# Minibinder substitutions against a PRORP repeat region

The target is the pentacotripeptide-repeat region of a PRORP domain-containing protein from Pentapetalae.

Target sequence: MIGKSISSTVVSSNCIIQVMCNLGQWKEATRLLNEMVDRKIAPDVYTFSILVDALCKEGMVREARGFIEFMIQRGEEPDVVTYNTVMDGYCLQGRMDDALKVLDFMVVRNCAPNVVSYNILINGYWLCLVGRLQNAQELPNEMQANGHLPDLISYSTLLDDFCKNQHLEEAIALFEEIKDR

Starting binder: MSELEYYLEEIRKSIKKFIAFIKNIIEEEFDEDNPEEVEKKLRKLARKVIKYLKLAIDYLEEQ

Predicted starting complex, target first:
Amino acid sequence: MIGKSISSTVVSSNCIIQVMCNLGQWKEATRLLNEMVDRKIAPDVYTFSILVDALCKEGMVREARGFIEFMIQRGEEPDVVTYNTVMDGYCLQGRMDDALKVLDFMVVRNCAPNVVSYNILINGYWLCLVGRLQNAQELPNEMQANGHLPDLISYSTLLDDFCKNQHLEEAIALFEEIKDR
Amino acid sequence: MSELEYYLEEIRKSIKKFIAFIKNIIEEEFDEDNPEEVEKKLRKLARKVIKYLKLAIDYLEEQ
């Protein structure tokens, strides 16, 4: 592998870091970030977003949370997207208390949560609820007489579609149609 | 069981209010003189959804 060393510009360095992340070589991407800093090439918000997203995709949410600390230590304040990515990572692992701590921390850092922030938490708790309802469905039929389970899944899907696609009016219209049934 | 159905209905109601608030912000072009107050209302509505989700989860855990 030739040229794993850091480039002399932010743009070139971000490209190399992105390639390493796409190859699953997040430890090497982290080393290149540190080299970038040592060469006084200032990482930008995009640099950190690449690394946080890659770590969360690999299930390494604790390490991604550590990058938030690293960003702050370096004088770079994470934006709402970075916090949301880490929160979502915790939610996907079922670690809802840790996701809530990130929400509280972003407020302390004067980074206002947005609709996406709260939808991540609602969807995470919703998935936990669905999982527990499915476990209850392994019990006798009286416990399975919960007729509202499909409605809850529909609401979670609508909220998720709203945040990912940003089609608020369409999501609301579909939500009202499902309710009227 | 009525307790679980109560929590599920409260979840449904609170989600509807949350979505309606978001729609109201976008369509009515809220008076933006207090965006911090808008954030506080968003937080309160979202936490109400989370409250009833937690209650339903805790109820099922006890079963």

Every structure and binding outcome described here is computed rather than measured.

## The binder's C-terminal end and helix faces

The first variant carries E61K, near the end of binder helix 2, where the glutamate lies against target R132. The substitution is predicted to be neutral, and the starting design remains the incumbent. K61 still touches R132, now placing two positive charges together. Binder I57 loses target C128 and R132, while binder L4 gains target M143, so the changes may offset one another.

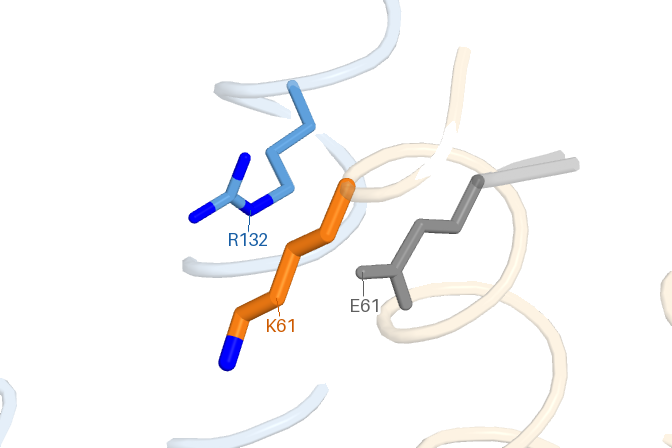
E61K beside target R132, with the old side chain in gray, the new one in orange and target residues in blue. The close-ups each come from a single predicted structure, whose polar contacts are dashed; the text goes by what most predictions agree on, which may be fewer bonds.

I11Y+I50V changes both helices: binder I11 rests on target L152, and binder I50 on target L121, I122 and Y125. The variant scores below the incumbent and is dropped. It cannot be placed reliably on the target. Tyrosine may be too bulky, or valine may underfill a hydrophobic patch, but the two effects cannot be separated.

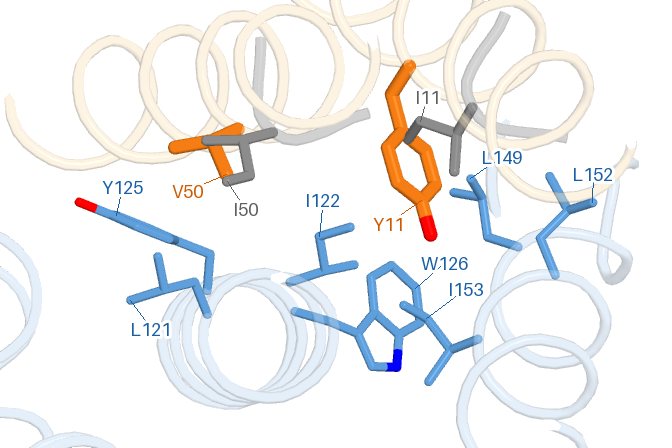
I11Y+I50V with target L121, I122, Y125, W126, L149, L152 and I153.

Q63L alters the binder's last residue, which has no lasting contact with the target. Predicted affinity is about the same, so the incumbent stays. The leucine also finds no steady partner, which may explain the indifference, although the binder shifts and helix 1 loses contacts with target L152 and Y155.

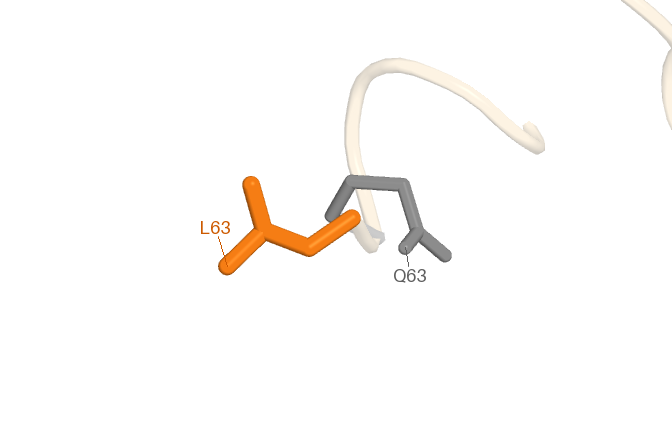
Q63L, with the old binder overlaid on the new pose and no target residue near enough to draw.

R43A shortens a helix 2 arginine that leans on target Y118. This variant is a far better predicted binder and becomes the incumbent. A43 only grazes Y118, so no new contact explains the gain. Alanine favors helices, and removing a long, charged side chain may let this one settle more easily against the target.

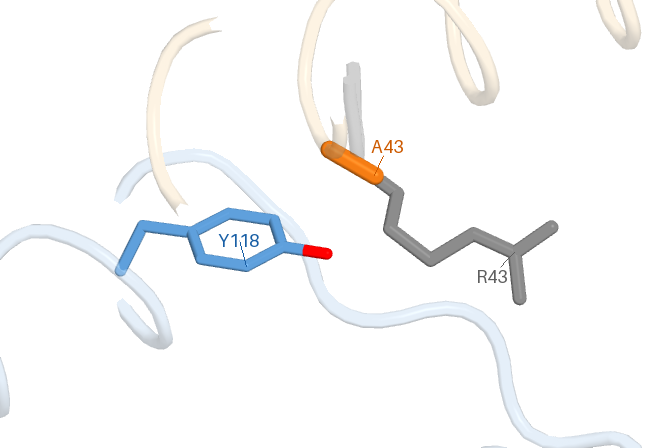
R43A next to target Y118.

## Helix 1 and the surface around target Y125 and L129

L8K puts a charge on helix 1, where the incumbent's leucine touches target M143 and H148. Predicted affinity is far lower, and leucine is retained. No dependable binding arrangement emerges. A likely cause is the cost of partly burying lysine's charge where a nonpolar side chain sat.

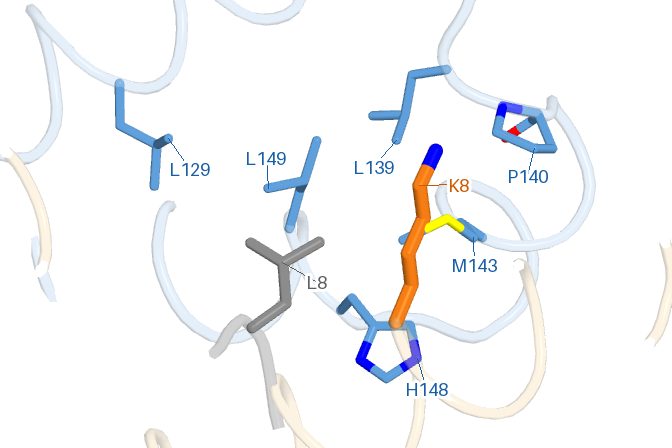
L8K overlaid on the earlier pose, among target L129, L139, P140, M143, H148 and L149.

I26V trims a helix 1 side chain that meets target L168. The variant scores level with the incumbent and is not carried forward. V26 meets target A171 instead as the binder moves; helix 1 loses contacts with target Y155 and L159, and binder E39 gains target A112. The position appears to accept either branched hydrophobic residue.

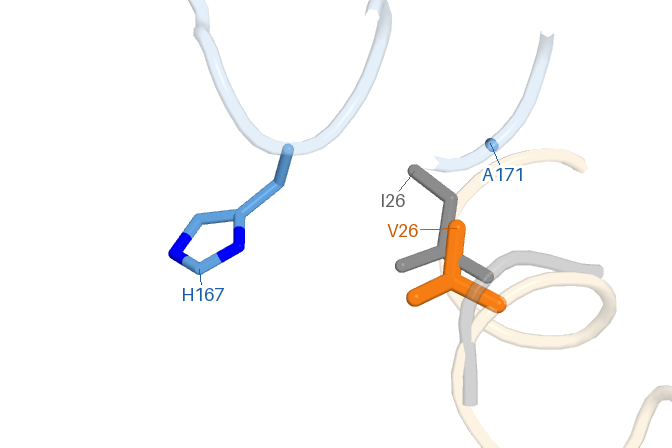
I26V near target H167 and A171, with the old binder overlaid on the new pose.

In E9I+K54R, the binder's original glutamate only brushes target H148, and its lysine lies along target Y125. The variant is expected to be a stronger binder and becomes the incumbent, keeping R43A. I9 has no consistent target contact, whereas R54 retains Y125, reaches target L100 and forms a salt bridge with target D97. The pose shifts, taking binder I15 and K16 off target Y155. Arginine's longer reach toward the aspartate is a plausible source of the gain, but neither substitution is tested alone.

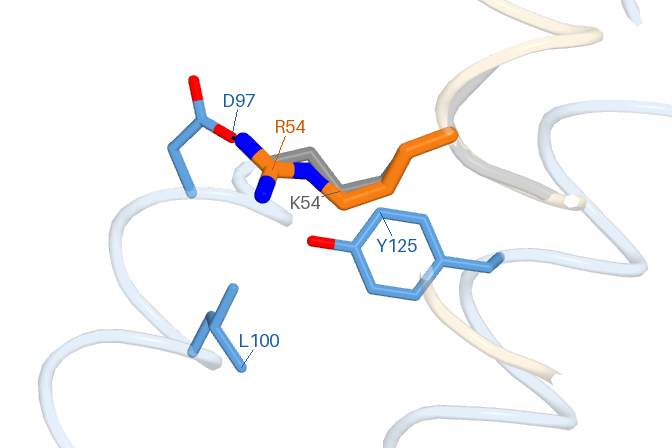
K54R with target D97, L100 and Y125, with the old binder overlaid on the new pose.

A56Y places an aromatic ring on helix 2, where alanine sits against target L129. It is predicted to be strongly deleterious and is discarded. The binder's placement becomes uncertain, probably because a space suited to a methyl group cannot hold tyrosine.

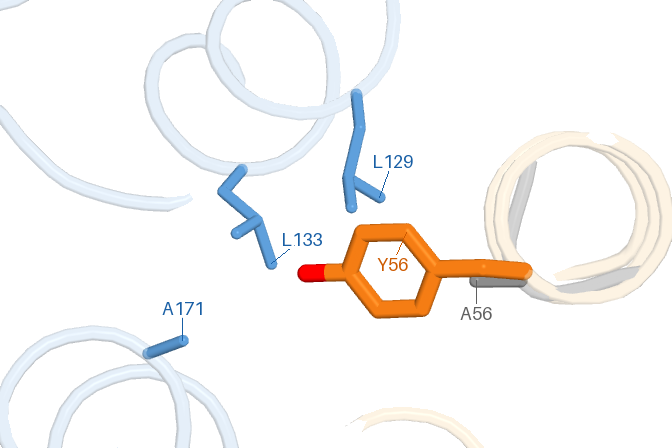
A56Y overlaid on the earlier pose, with target L129, L133 and A171.

## The binder's N-terminal end and the patch around target Y118

L4I+K23H changes two helix 1 residues: L4 lightly touches target L133, and K23 has no regular partner on the target. Predicted affinity is essentially unchanged, and the incumbent stands. In a shifted pose, I4 keeps the light touch on L133 and H23 just reaches target L168. Such marginal contacts seem to add little.

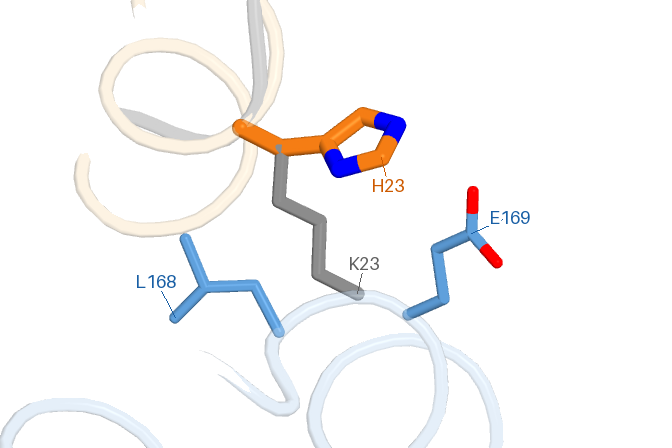
K23H near target L168 and E169, with the old binder overlaid on the new pose.

L42M+Y59A lies on helix 2, where L42 nestles against target N114, V115 and Y118, and Y59 makes no sustained target contact. The pair is predicted to be neutral and is not adopted. M42 keeps the same partners, and A59 remains unengaged. As the binder shifts, its I15, I19 and I22 gain target Y155, L158 and F162, respectively, without evident benefit. Methionine seems an adequate hydrophobic stand-in for leucine here.

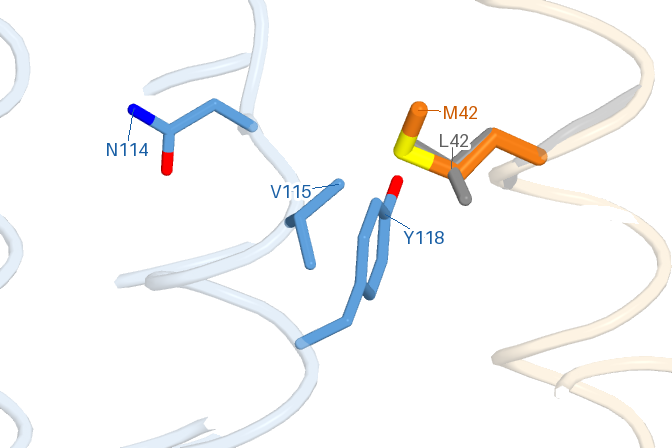
L42M with target N114, V115 and Y118, with the old binder overlaid on the new pose.

L4A removes most of the binder leucine that skims target L133. The variant scores far below the incumbent, so L4 stays. A4 holds no stable target contact, but losing so faint an interaction hardly explains the drop. Since isoleucine is tolerated in L4I+K23H, hydrophobic bulk here may support the binder's own fold.

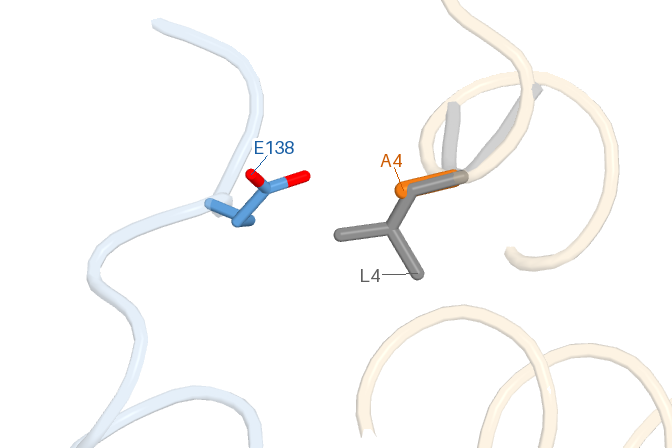
L4A near target E138, with the old binder overlaid on the new pose.

A46M lengthens a helix 2 residue that rests on target Y118. The result is a much poorer predicted binder, and it is set aside. The prediction gives no trustworthy pose. As at binder position 56, alanine probably permits a close approach that a larger side chain obstructs.

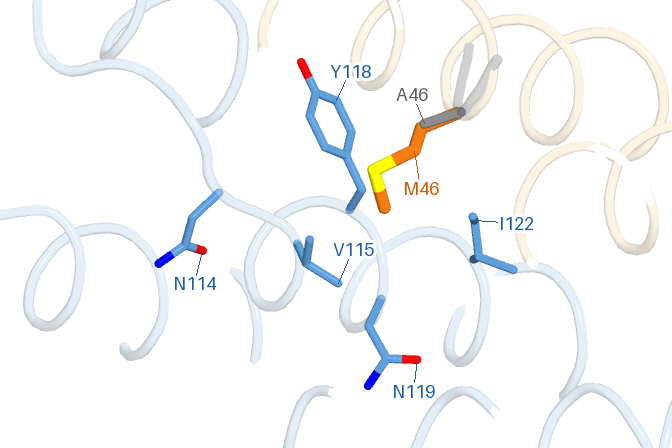
A46M overlaid on the earlier pose, with target N114, V115, Y118, N119 and I122.

E5T replaces a helix 1 glutamate that has no persistent target contact. It scores about the same as the incumbent, which is kept. The pose shifts and T5 meets target H148, a contact apparently too peripheral to matter much.

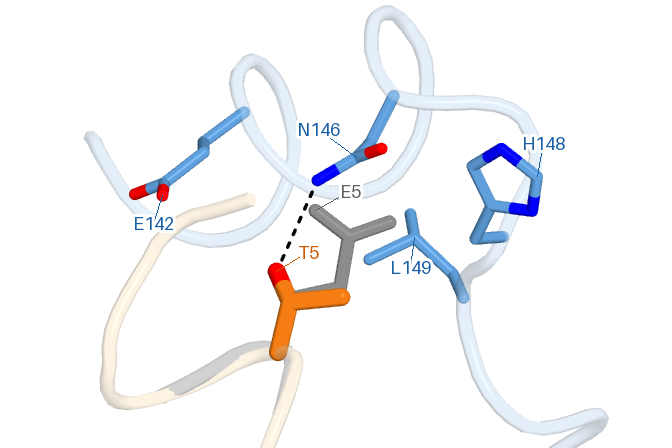
E5T with target E142, N146, H148 and L149, with the old binder overlaid on the new pose.

## The patch around target C128 and the middle of helix 1

I57T introduces a smaller, polar residue on helix 2, where isoleucine contacts target Y125, C128 and L129. The variant is expected to be a much weaker binder and is dropped. The binder shifts, and T57 keeps only C128. Threonine probably lacks the nonpolar surface to cover this patch.

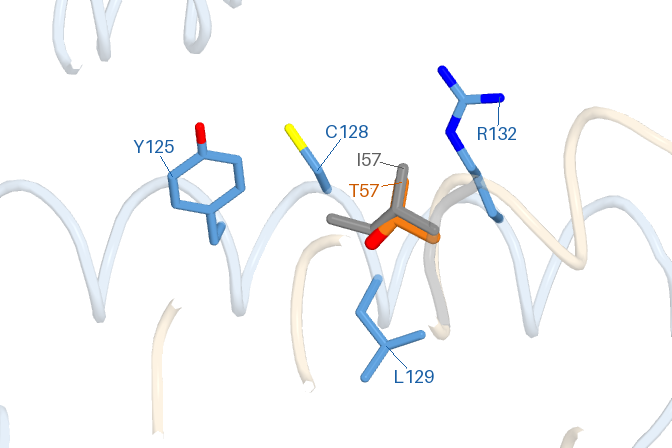
I57T with target Y125, C128, L129 and R132, with the old binder overlaid on the new pose.

I15N introduces a polar amide on helix 1, where isoleucine contacts target L159. Predicted affinity is higher, and this variant becomes the incumbent. In a shifted pose, N15 lies against target F162 and hydrogen-bonds to target Q166. Binder L4, L8 and I11 gain target P150, L158 and F162, respectively. The benefit may come both from giving the amide a partner and from reseating helix 1.

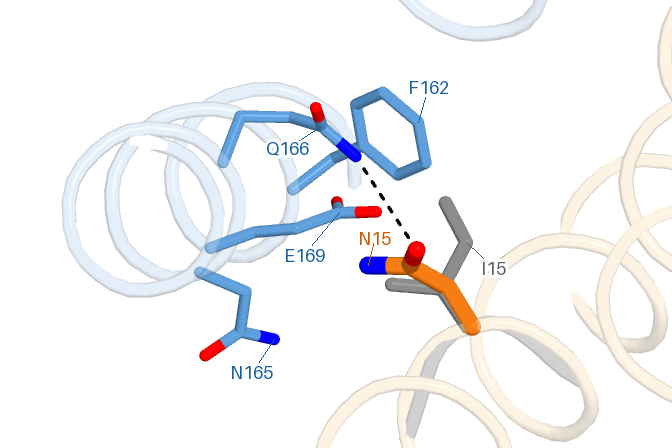
I15N with target F162, N165, Q166 and E169, with the old binder overlaid on the new pose.

I57E puts an acid in place of the binder isoleucine that covers target Y125, C128 and L129. It is predicted to be highly deleterious, leaving the incumbent unchanged. E57 trades those partners for contact and a salt bridge with target R132, while binder R12 and I19 lose target L158 and N165, respectively. Together with I57T, this suggests that the position needs hydrophobic packing, which a salt bridge does not replace.

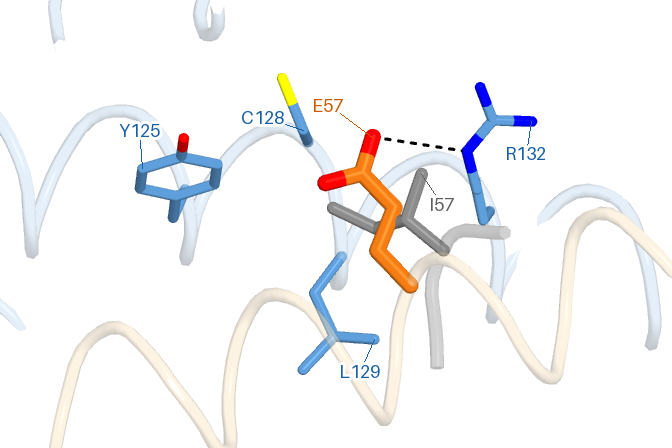
I57E with target Y125, C128, L129 and R132.

## The whole interface

The best design overall carries E9I+I15N+R43A+K54R and is a far better predicted binder than the starting design. Its interface is modelled with confidence.

Final binder: MSELEYYLIEIRKSNKKFIAFIKNIIEEEFDEDNPEEVEKKLAKLARKVIKYLRLAIDYLEEQ

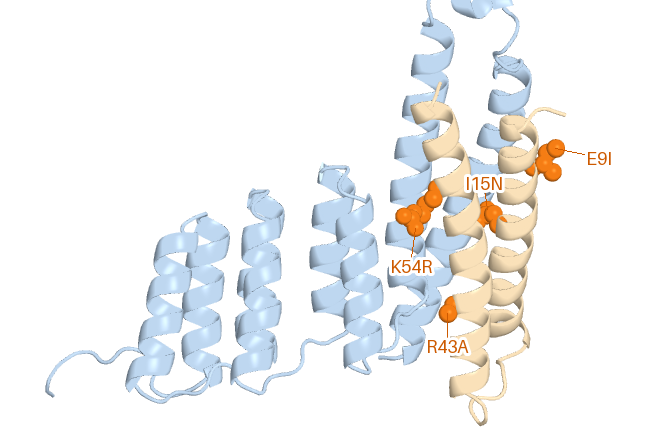
The final complex, with the target in pale blue, the binder in pale orange and side chains that differ from the start as orange spheres.

The predictions favor a binder whose helix 2 lays a hydrophobic face along the target from V115 to L133. Binder L42, V49, I50, L53, I57 and L60 supply that face, with the clearest evidence for a sizeable nonpolar residue at 57. Small side chains are favored among them: alanine at binder positions 43 and 46 beside target Y118, and at 56 against target L129. Along the edges, binder R47, R54 and E61 form modelled salt bridges with target D104, D97 and R132, respectively, although reversing the charge at 61 is predicted to be neutral in the starting design.

On helix 1, the predictions favor large aliphatic residues at 4 and 8, and asparagine at 15, within hydrogen-bonding reach of target Q166. Binder I11, F18, I19, I22 and I26 complete the modelled packing, and binder R12 pairs with target D161. Binder positions 5, 26 and 63 tolerate the substitutions tried. The changes to avoid, by these predictions, are bulk at 46 or 56, truncation at 4, a positive charge at 8, a polar or acidic residue at 57, and the combination I11Y+I50V.